Designing a minibinder for a valyl-tRNA synthetase tRNA-binding arm protein

The target is a protein from Planctomycetota that contains a valyl-tRNA synthetase tRNA-binding arm domain, and the sequence used may be just one domain of it. The binder is an 89-residue miniprotein.

Target: MEVLHNIIRSARDIRASVNDYRGKAKQPSMRTLPAIAIRADAATCKLIETYRAFILPLAGCDTLTAAPDAPKPRGAMGRVMGALQVYAPVADLIDLAEVRKTDEARLAELKKSMARDAGKLASVDFVRNAKPEVVEQARQRMTELGAQIFALEEHLKELGS

Starting binder: DEEEEEEKEEFEDRKEAIKKAVKVLKKKIKKLKDSPDDEELREQVKDNLEILMEEFKELKEEHPDYRNELDKLLAEALREIAKELESAQ

Co-folded model of the target and the binder:
């Protein structure tokens, strides 16, 4: 039963992501996703068929397909949990080119900020002369920027294909 | 404000999803009335109820300001399900 909970949660997570991008583009939120494609082992696919009518409303999707050999749709967002892969085609729901352009610009800005902090921390004069709190804040900010850069790069890979 | 209205809209969407799932469960219980010895169908009803209870739990955790409304919705759903199950004995 936990696999069905994971499907329901994954679908809601994907819809939330779609709606974040739609909000940035001033588009109305989606109440449901038109389609979900699931790749899972045969036993899980059988469970999905058994509970399909129950899962659909909870997951907030209009249609659902499940097969062990289901391909990843082009222009999809997805969640992967071991053998379970949940995908939603989103190319018709969000402007992938504009989202990519916006996210690439943000990635460049994050990298510039990280380079500034890295440059400060590489300066012997800064590290020796600045207050310890200022140096520690620069280190913490660099750690935070690194995490944001990693997350954004992973997200851009997810949208690519 | 916009944040509060977005939370209310999300809560109403989740509440509607739960109501639809309860309707599906009631239909399955009606099928059980027609085949009361079907152990597989009885297990499916139990599994659906367990999923539904987890959905209520998650919704209460995510929207604590709506706990009273959720408790009323849960009590009503459970009464309807119990009534159907009594008829399926």
């Amino acid at each position: 039963m936990e696999v069905l909970h994971n499907i329901i949660r994954s679908a809601r997570d994907i819809r939330a992501s779609v709606n974040d991008y739609r909000g940035k583009a001033k588009q109305p939120s989606m109440r449901t996703l038109p389609a979900i494609a699931i790749r899972a082992d045969a036993a899980t696919c059988k469970l999905i068929e058994t509970y399909r009518a129950f899962i659909l409303p909870l997951a907030g999707c209009d249609t659902l397909t499940a097969a062990p050999d289901a391909p990843k749709p082009r222009g999809a967002m997805g969640r992967v949990m071991g053998a379970l892969q949940v995908y939603a085609p989103v190319a018709d729901l969000i402007d992938l080119a504009e989202v990519r352009k916006t996210d690439e610009a943000r990635l460049a800005e994050l990298k510039k900020s990280m380079a500034r902090d890295a440059g400060k921390l590489a300066s012997v004069d800064f590290v020796r002369n600045a207050k310890p709190e200022v140096v520690e804040q620069a280190r913490q900010r660099m750690t935070e920027l690194g995490a944001q850069i990693f997350a954004l790069e992973e997200h851009l890979k997810e949208l690519g294909s | 404000d916009e944040e509060e209205e977005e939370e209310k809209e999300e809560f109403e969407d989740r509440k509607e999803a739960i109501k639809k799932a309860v309707k599906v469960l009631k239909k399955k219980i009606k099928k059980l009335k027609d085949s009361p010895d079907d152990e597989e169908l009885r297990e499916q009803v139990k599994d659906n109820l367990e999923i539904l209870m987890e959905e209520f739990k998650e919704l209460k955790e995510e929207h604590p300001d709506y706990r009273n409304e959720l408790d009323k919705l849960l009590a009503e759903a459970l009464r309807e399900i119990a009534k159907e199950l009594e008829s399926a004995q």

The site is mostly helical. Target M1, L4, H5, I8, T50, Y51, A53, F54, P57 and L58 form a largely nonpolar surface, alongside a positive group made up of R9, R12, R15 and, in a loop near S29, R31. The binder meets it with its first two helices.

All structures and outcomes here are computed by a predictive model, so real binding may differ. Each candidate makes one or more replacements in the best binder so far, called the parent, and is compared with it.

Candidate 1. The replacements are A21→G, in the first helix, and E55→N, in the second. Binder A21 rests on target F54 and L58, while E55 forms a salt bridge with target R12 and lies against target L58. The result is a large predicted loss, and the starting design remains the parent. The model cannot place this binder with confidence. Glycine removes a methyl group from the nonpolar contact and asparagine shortens and neutralizes the acid, so either could be responsible.

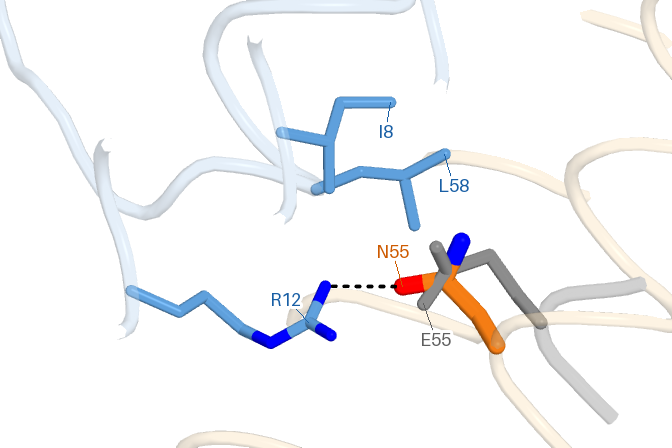
Binder E55→N near target I8, R12 and L58, with the old side chain in gray, the new one in orange and target residues in blue. Dashes in these pictures mark polar contacts in a single prediction; the text goes by what most predictions agree on, which may be fewer bonds.

Candidate 2. This one pairs R14→Q with Q44→V. Binder R14 lies against target R12 despite their like charges, and Q44, in the second helix, leans on target T50 and Y51. Again the predicted loss is large, and the parent stands. No reliable binding position emerges. Removing a repulsive charge should help in principle, which casts some suspicion on the short, branched valine, but the pair cannot be separated.

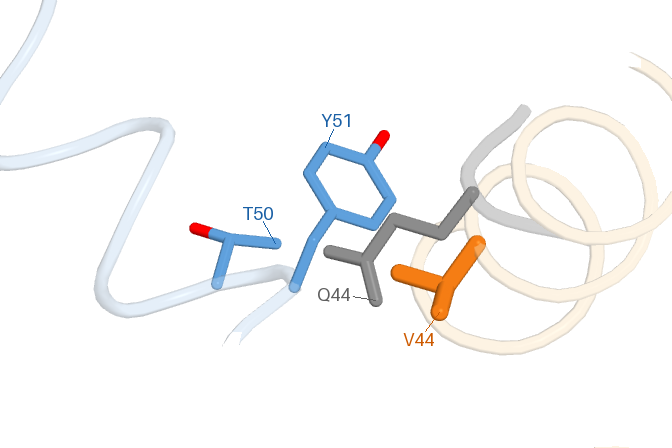
Binder Q44→V beside target T50 and Y51.

Candidate 3. A single replacement, N48→M, changes a second-helix residue that sits against target Y51 and F54. It brings a predicted gain, and this candidate becomes the parent. Methionine touches the same two rings, and binder L52 now reaches target F54 as well. A flexible nonpolar side chain probably suits this aromatic surface better than an amide, which must give up water to lie there.

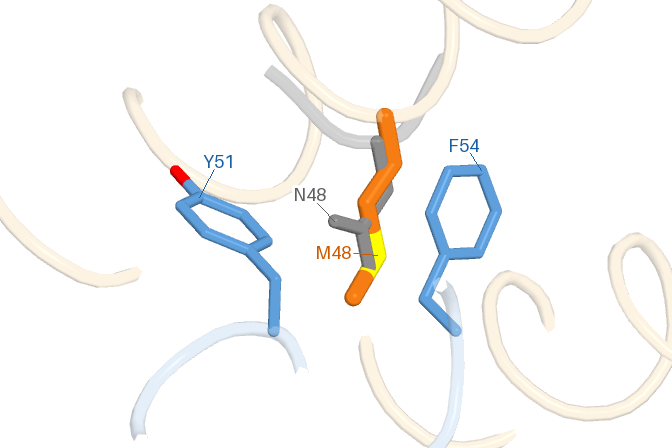
Binder N48→M beside target Y51 and F54.

Candidate 4. Here R14→Q comes with E50→P. Binder R14 adjoins target R12, and E50, in the second helix, only grazes target H5. A predicted loss follows, so candidate 3 stays the parent. Neither new residue keeps a consistent contact with the target. Proline lacks a backbone hydrogen-bond donor and probably disturbs the helix, although the lost packing of R14 may also count.

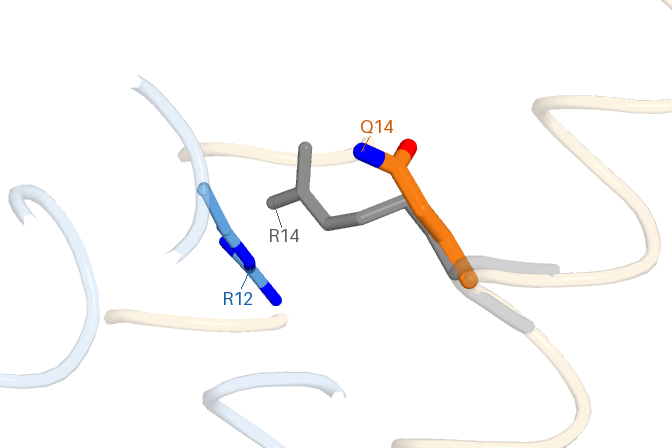
Binder R14→Q near target R12.

Candidate 5. E55→Q neutralizes the binder acid that pairs with target R12 and rests on target L58. The prediction is essentially unchanged, and the replacement is not kept. Glutamine still covers L58 and hydrogen-bonds to target H5, while binder D13 switches its salt bridge from target R31 to R15. The charge at position 55 appears dispensable when a side chain of the same size takes over.

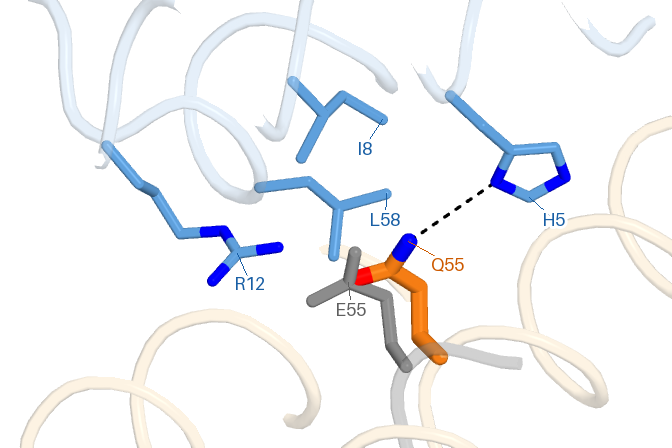
Binder E55→Q among target H5, I8, R12 and L58.

Candidate 6. Three second-helix acids change together: E54→Q, E55→R and E58→S. In the parent, E54 touches target H5 and pairs with target R9, E55 pairs with target R12 and touches target L58, and E58 bridges both arginines. The model returns a large predicted loss, and the parent is retained. Binder Q54 and R55 keep the packing on H5 and L58, but S58 falls out of contact and none of the three forms a salt bridge. Stripping these acids while adding a positive charge probably leaves the binder poorly matched to the arginines.

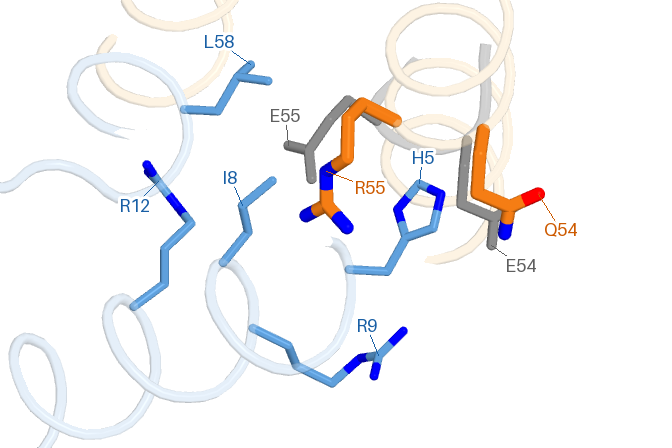
Binder E55→R and E54→Q near target H5, I8, R9, R12 and L58.

Candidate 7. The replacements are E50→Q, I51→M and E58→Q. Binder E50 skims target H5, I51 nestles among target M1, L4, H5 and F54, and E58 pairs with target R9 and R12. There is no clear predicted gain or loss, and the parent holds. Binder M51 keeps all four neighbors, Q50 has no lasting contact, and Q58 only brushes H5 and R9. Binder L52 also leaves target F54, and binder E54 loses its bridge to R9. Giving up some salt bridges seems tolerable, perhaps because E55 still faces R12.

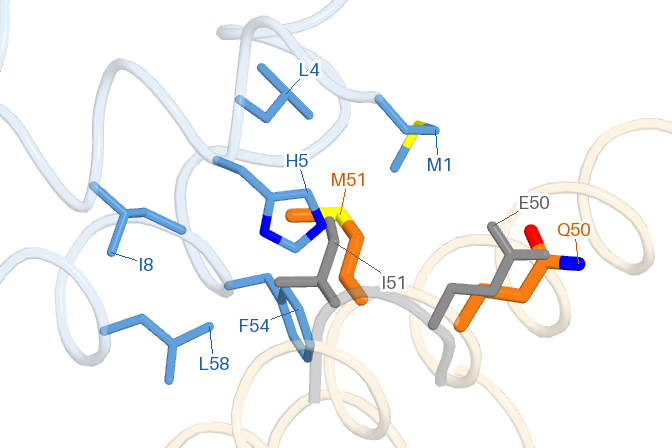
Binder I51→M and E50→Q near target M1, L4, H5, I8, F54 and L58.

Candidate 8. Three aromatics enter through I18→W, Q44→Y and M48→W. Binder I18 lightly touches target L58, Q44 lies on target T50 and Y51, and M48 covers target Y51 and F54. This produces a large predicted loss, leaving candidate 3 as the parent. The complex can no longer be modelled with confidence. The rings may be too bulky for the gap between the helices, though no single one can be blamed.

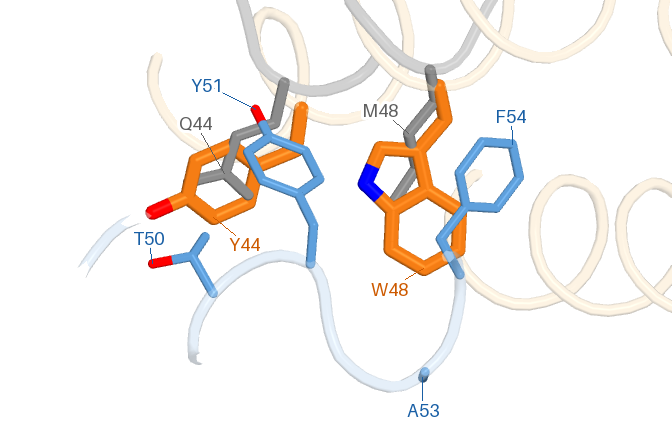
Binder M48→W and Q44→Y near target T50, Y51, A53 and F54.

Candidate 9. A17→G and K28→R both fall in the first helix. Binder A17 just reaches target P57 and L58, and K28 has no regular partner on the target. Together they give a predicted gain, making this the new parent. G17 keeps the same faint contacts, and R28 now brushes target T50. Such small shifts do not explain the result or show which replacement matters.

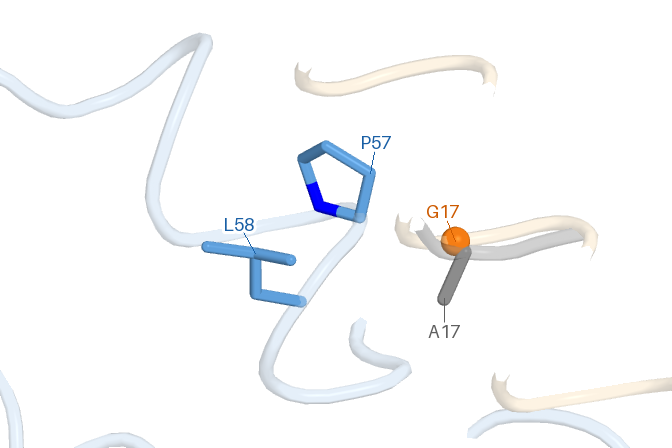
Binder A17→G beside target P57 and L58.

Candidate 10. This candidate combines E6→L, D13→N and E55→Q. Binder E6 makes no consistent target contact, D13 pairs with target R31, and E55 pairs with target R12 while resting on target L58. The outcome is a predicted gain, and all three pass into the next parent. Binder L6 grazes target S29, N13 packs against R31 and hydrogen-bonds to its side chain and backbone, and Q55 hydrogen-bonds to R12 while still covering L58. Binder E10 and E62 also form new salt bridges, with target R15 and R12 respectively. The wider polar network may be the reason, but no replacement can take sole credit, and E55→Q alone was neutral in an earlier parent.

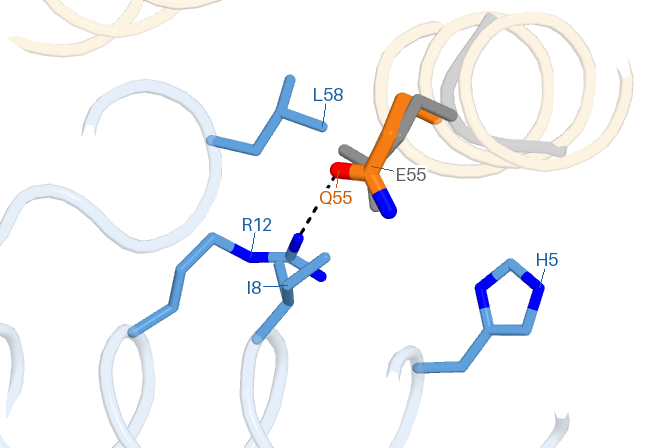
Binder E55→Q among target H5, I8, R12 and L58.

Candidate 11. N13→A removes the binder amide that hydrogen-bonds to target R31 and packs against it. The prediction hardly moves, and candidate 10 remains the parent. Alanine keeps the packing without the hydrogen bonds, which suggests that those bonds add little, perhaps because water can readily replace them.

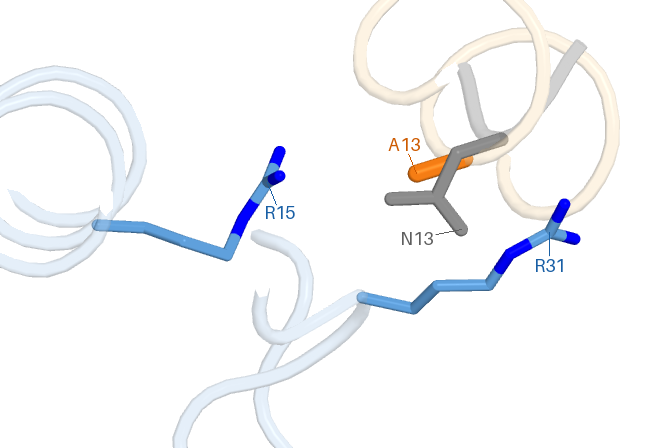
Binder N13→A near target R15 and R31.

Candidate 12. N13→A is now joined by E43→G and D47→L in the second helix. Binder N13 bonds to target R31, E43 has no stable target contact, and D47 lies against target M1 and Y51, hydrogen-bonding to the tyrosine. The predicted result is level with the parent, which is kept. Binder A13 still touches R31, G43 stays out of contact, and L47 rests on M1 and Y51. Nonpolar packing may make up for the lost hydrogen bond at position 47.

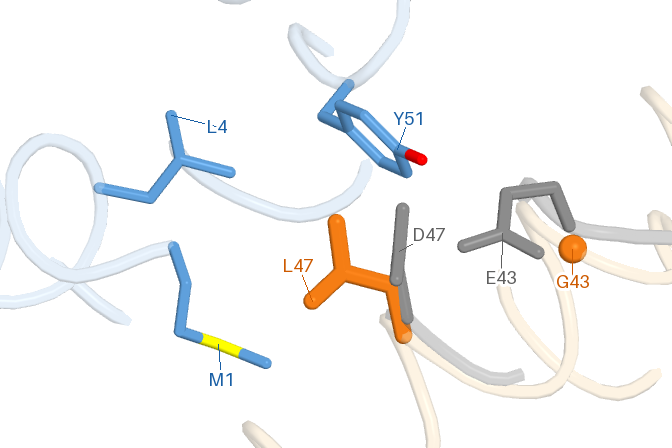
Binder D47→L and E43→G near target M1, L4 and Y51.

Candidate 13. D47→L is paired with I51→T. Binder D47 contacts target M1 and Y51, and I51 contacts target M1, L4, H5 and F54. Neither a gain nor a loss is predicted, so the parent carries on. L47 extends its reach to target L4, while the smaller T51 keeps only F54. Binder E54 loses touch with target H5 and R9. Leucine might be compensating for threonine, but the pair alone cannot show that.

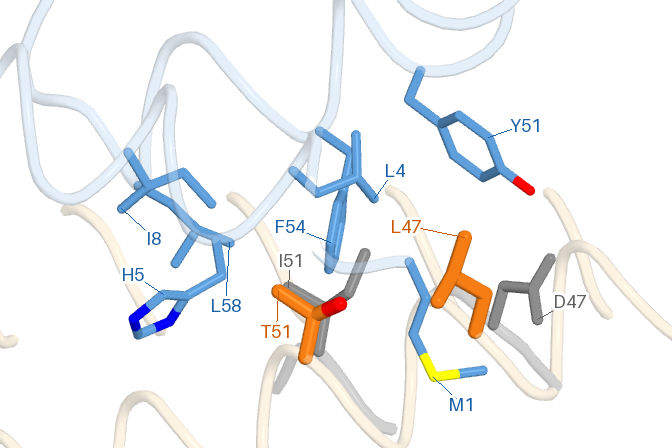
Binder I51→T and D47→L near target M1, L4, H5, I8, Y51, F54 and L58.

Candidate 14. I51→T is tried by itself, at the binder position that touches target M1, L4, H5 and F54. It makes no appreciable predicted difference and is not adopted. Threonine holds on to H5 and F54, and binder E54 again loses its bridge to target R9. So threonine needs no help from leucine at 47, and the contacts from position 51 to M1 and L4 appear optional.

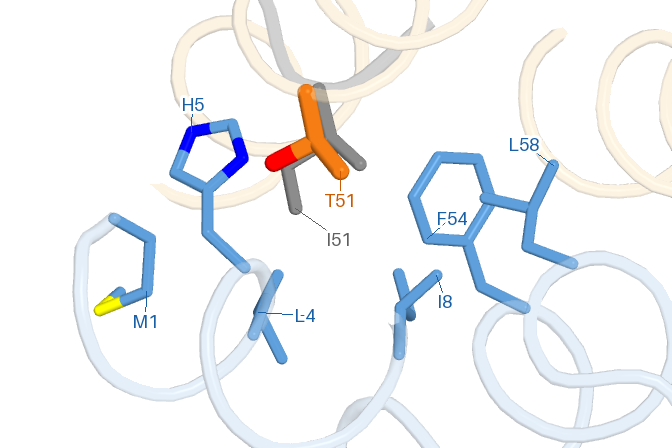
Binder I51→T among target M1, L4, H5, I8, F54 and L58.

Candidate 15. E2→L and K27→A, in the first helix, accompany I51→T. Binder E2 and K27 have no persistent target contacts, whereas I51 touches target M1, L4, H5 and F54. The prediction stays about even, and the parent is unchanged. L2 and A27 also remain out of contact, T51 touches only F54, and the bridge from binder E54 to target R9 is absent. Every variant at position 51 keeps the F54 contact, which may be why all are tolerated.

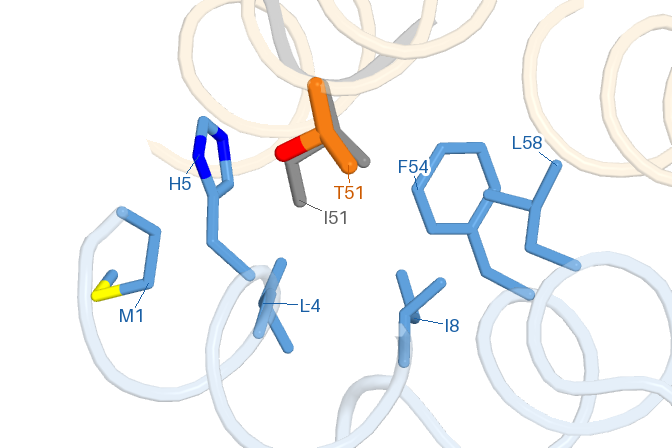
Binder I51→T near target M1, L4, H5, I8, F54 and L58.

The best design overall is candidate 10, which carries E6→L, D13→N, A17→G, K28→R, N48→M and E55→Q. It shows a large predicted gain over the starting design, and its interface is modelled with confidence.

Final binder: DEEEELEKEEFENRKEGIKKAVKVLKKRIKKLKDSPDDEELREQVKDMLEILMEQFKELKEEHPDYRNELDKLLAEALREIAKELESAQ

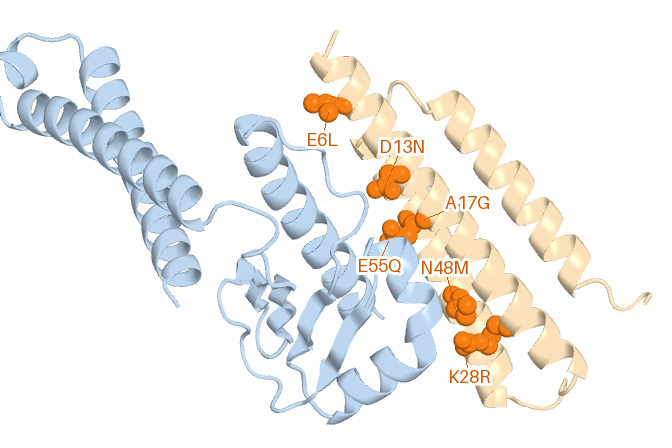
The whole final complex, with the target in pale blue, the binder in pale orange and side chains that differ from the start as orange spheres.

For this target, the predictions favor modestly sized nonpolar side chains around target F54, supplied by binder A21, V24, M48 and I51, with K20 resting on target P57 and Q44 on target T50 and Y51. Methionine at 48 is the only replacement that gives a predicted gain by itself. There is latitude at binder position 51 (isoleucine, methionine or threonine), 47 (aspartate or leucine) and 13 (asparagine or alanine).

Opposite target R9, R12 and R15, the predictions favor an acidic face, here binder E10, E54, E58 and E62, with glutamine or glutamate at 55. Some of its salt bridges can be spared. The combinations to avoid are those that strip the acids at 54, 55 and 58 while adding an arginine, crowd the nonpolar surface with several large aromatics, or put proline in the second helix. Shrinking A21 or Q44 also calls for caution, although each was tried only alongside another replacement.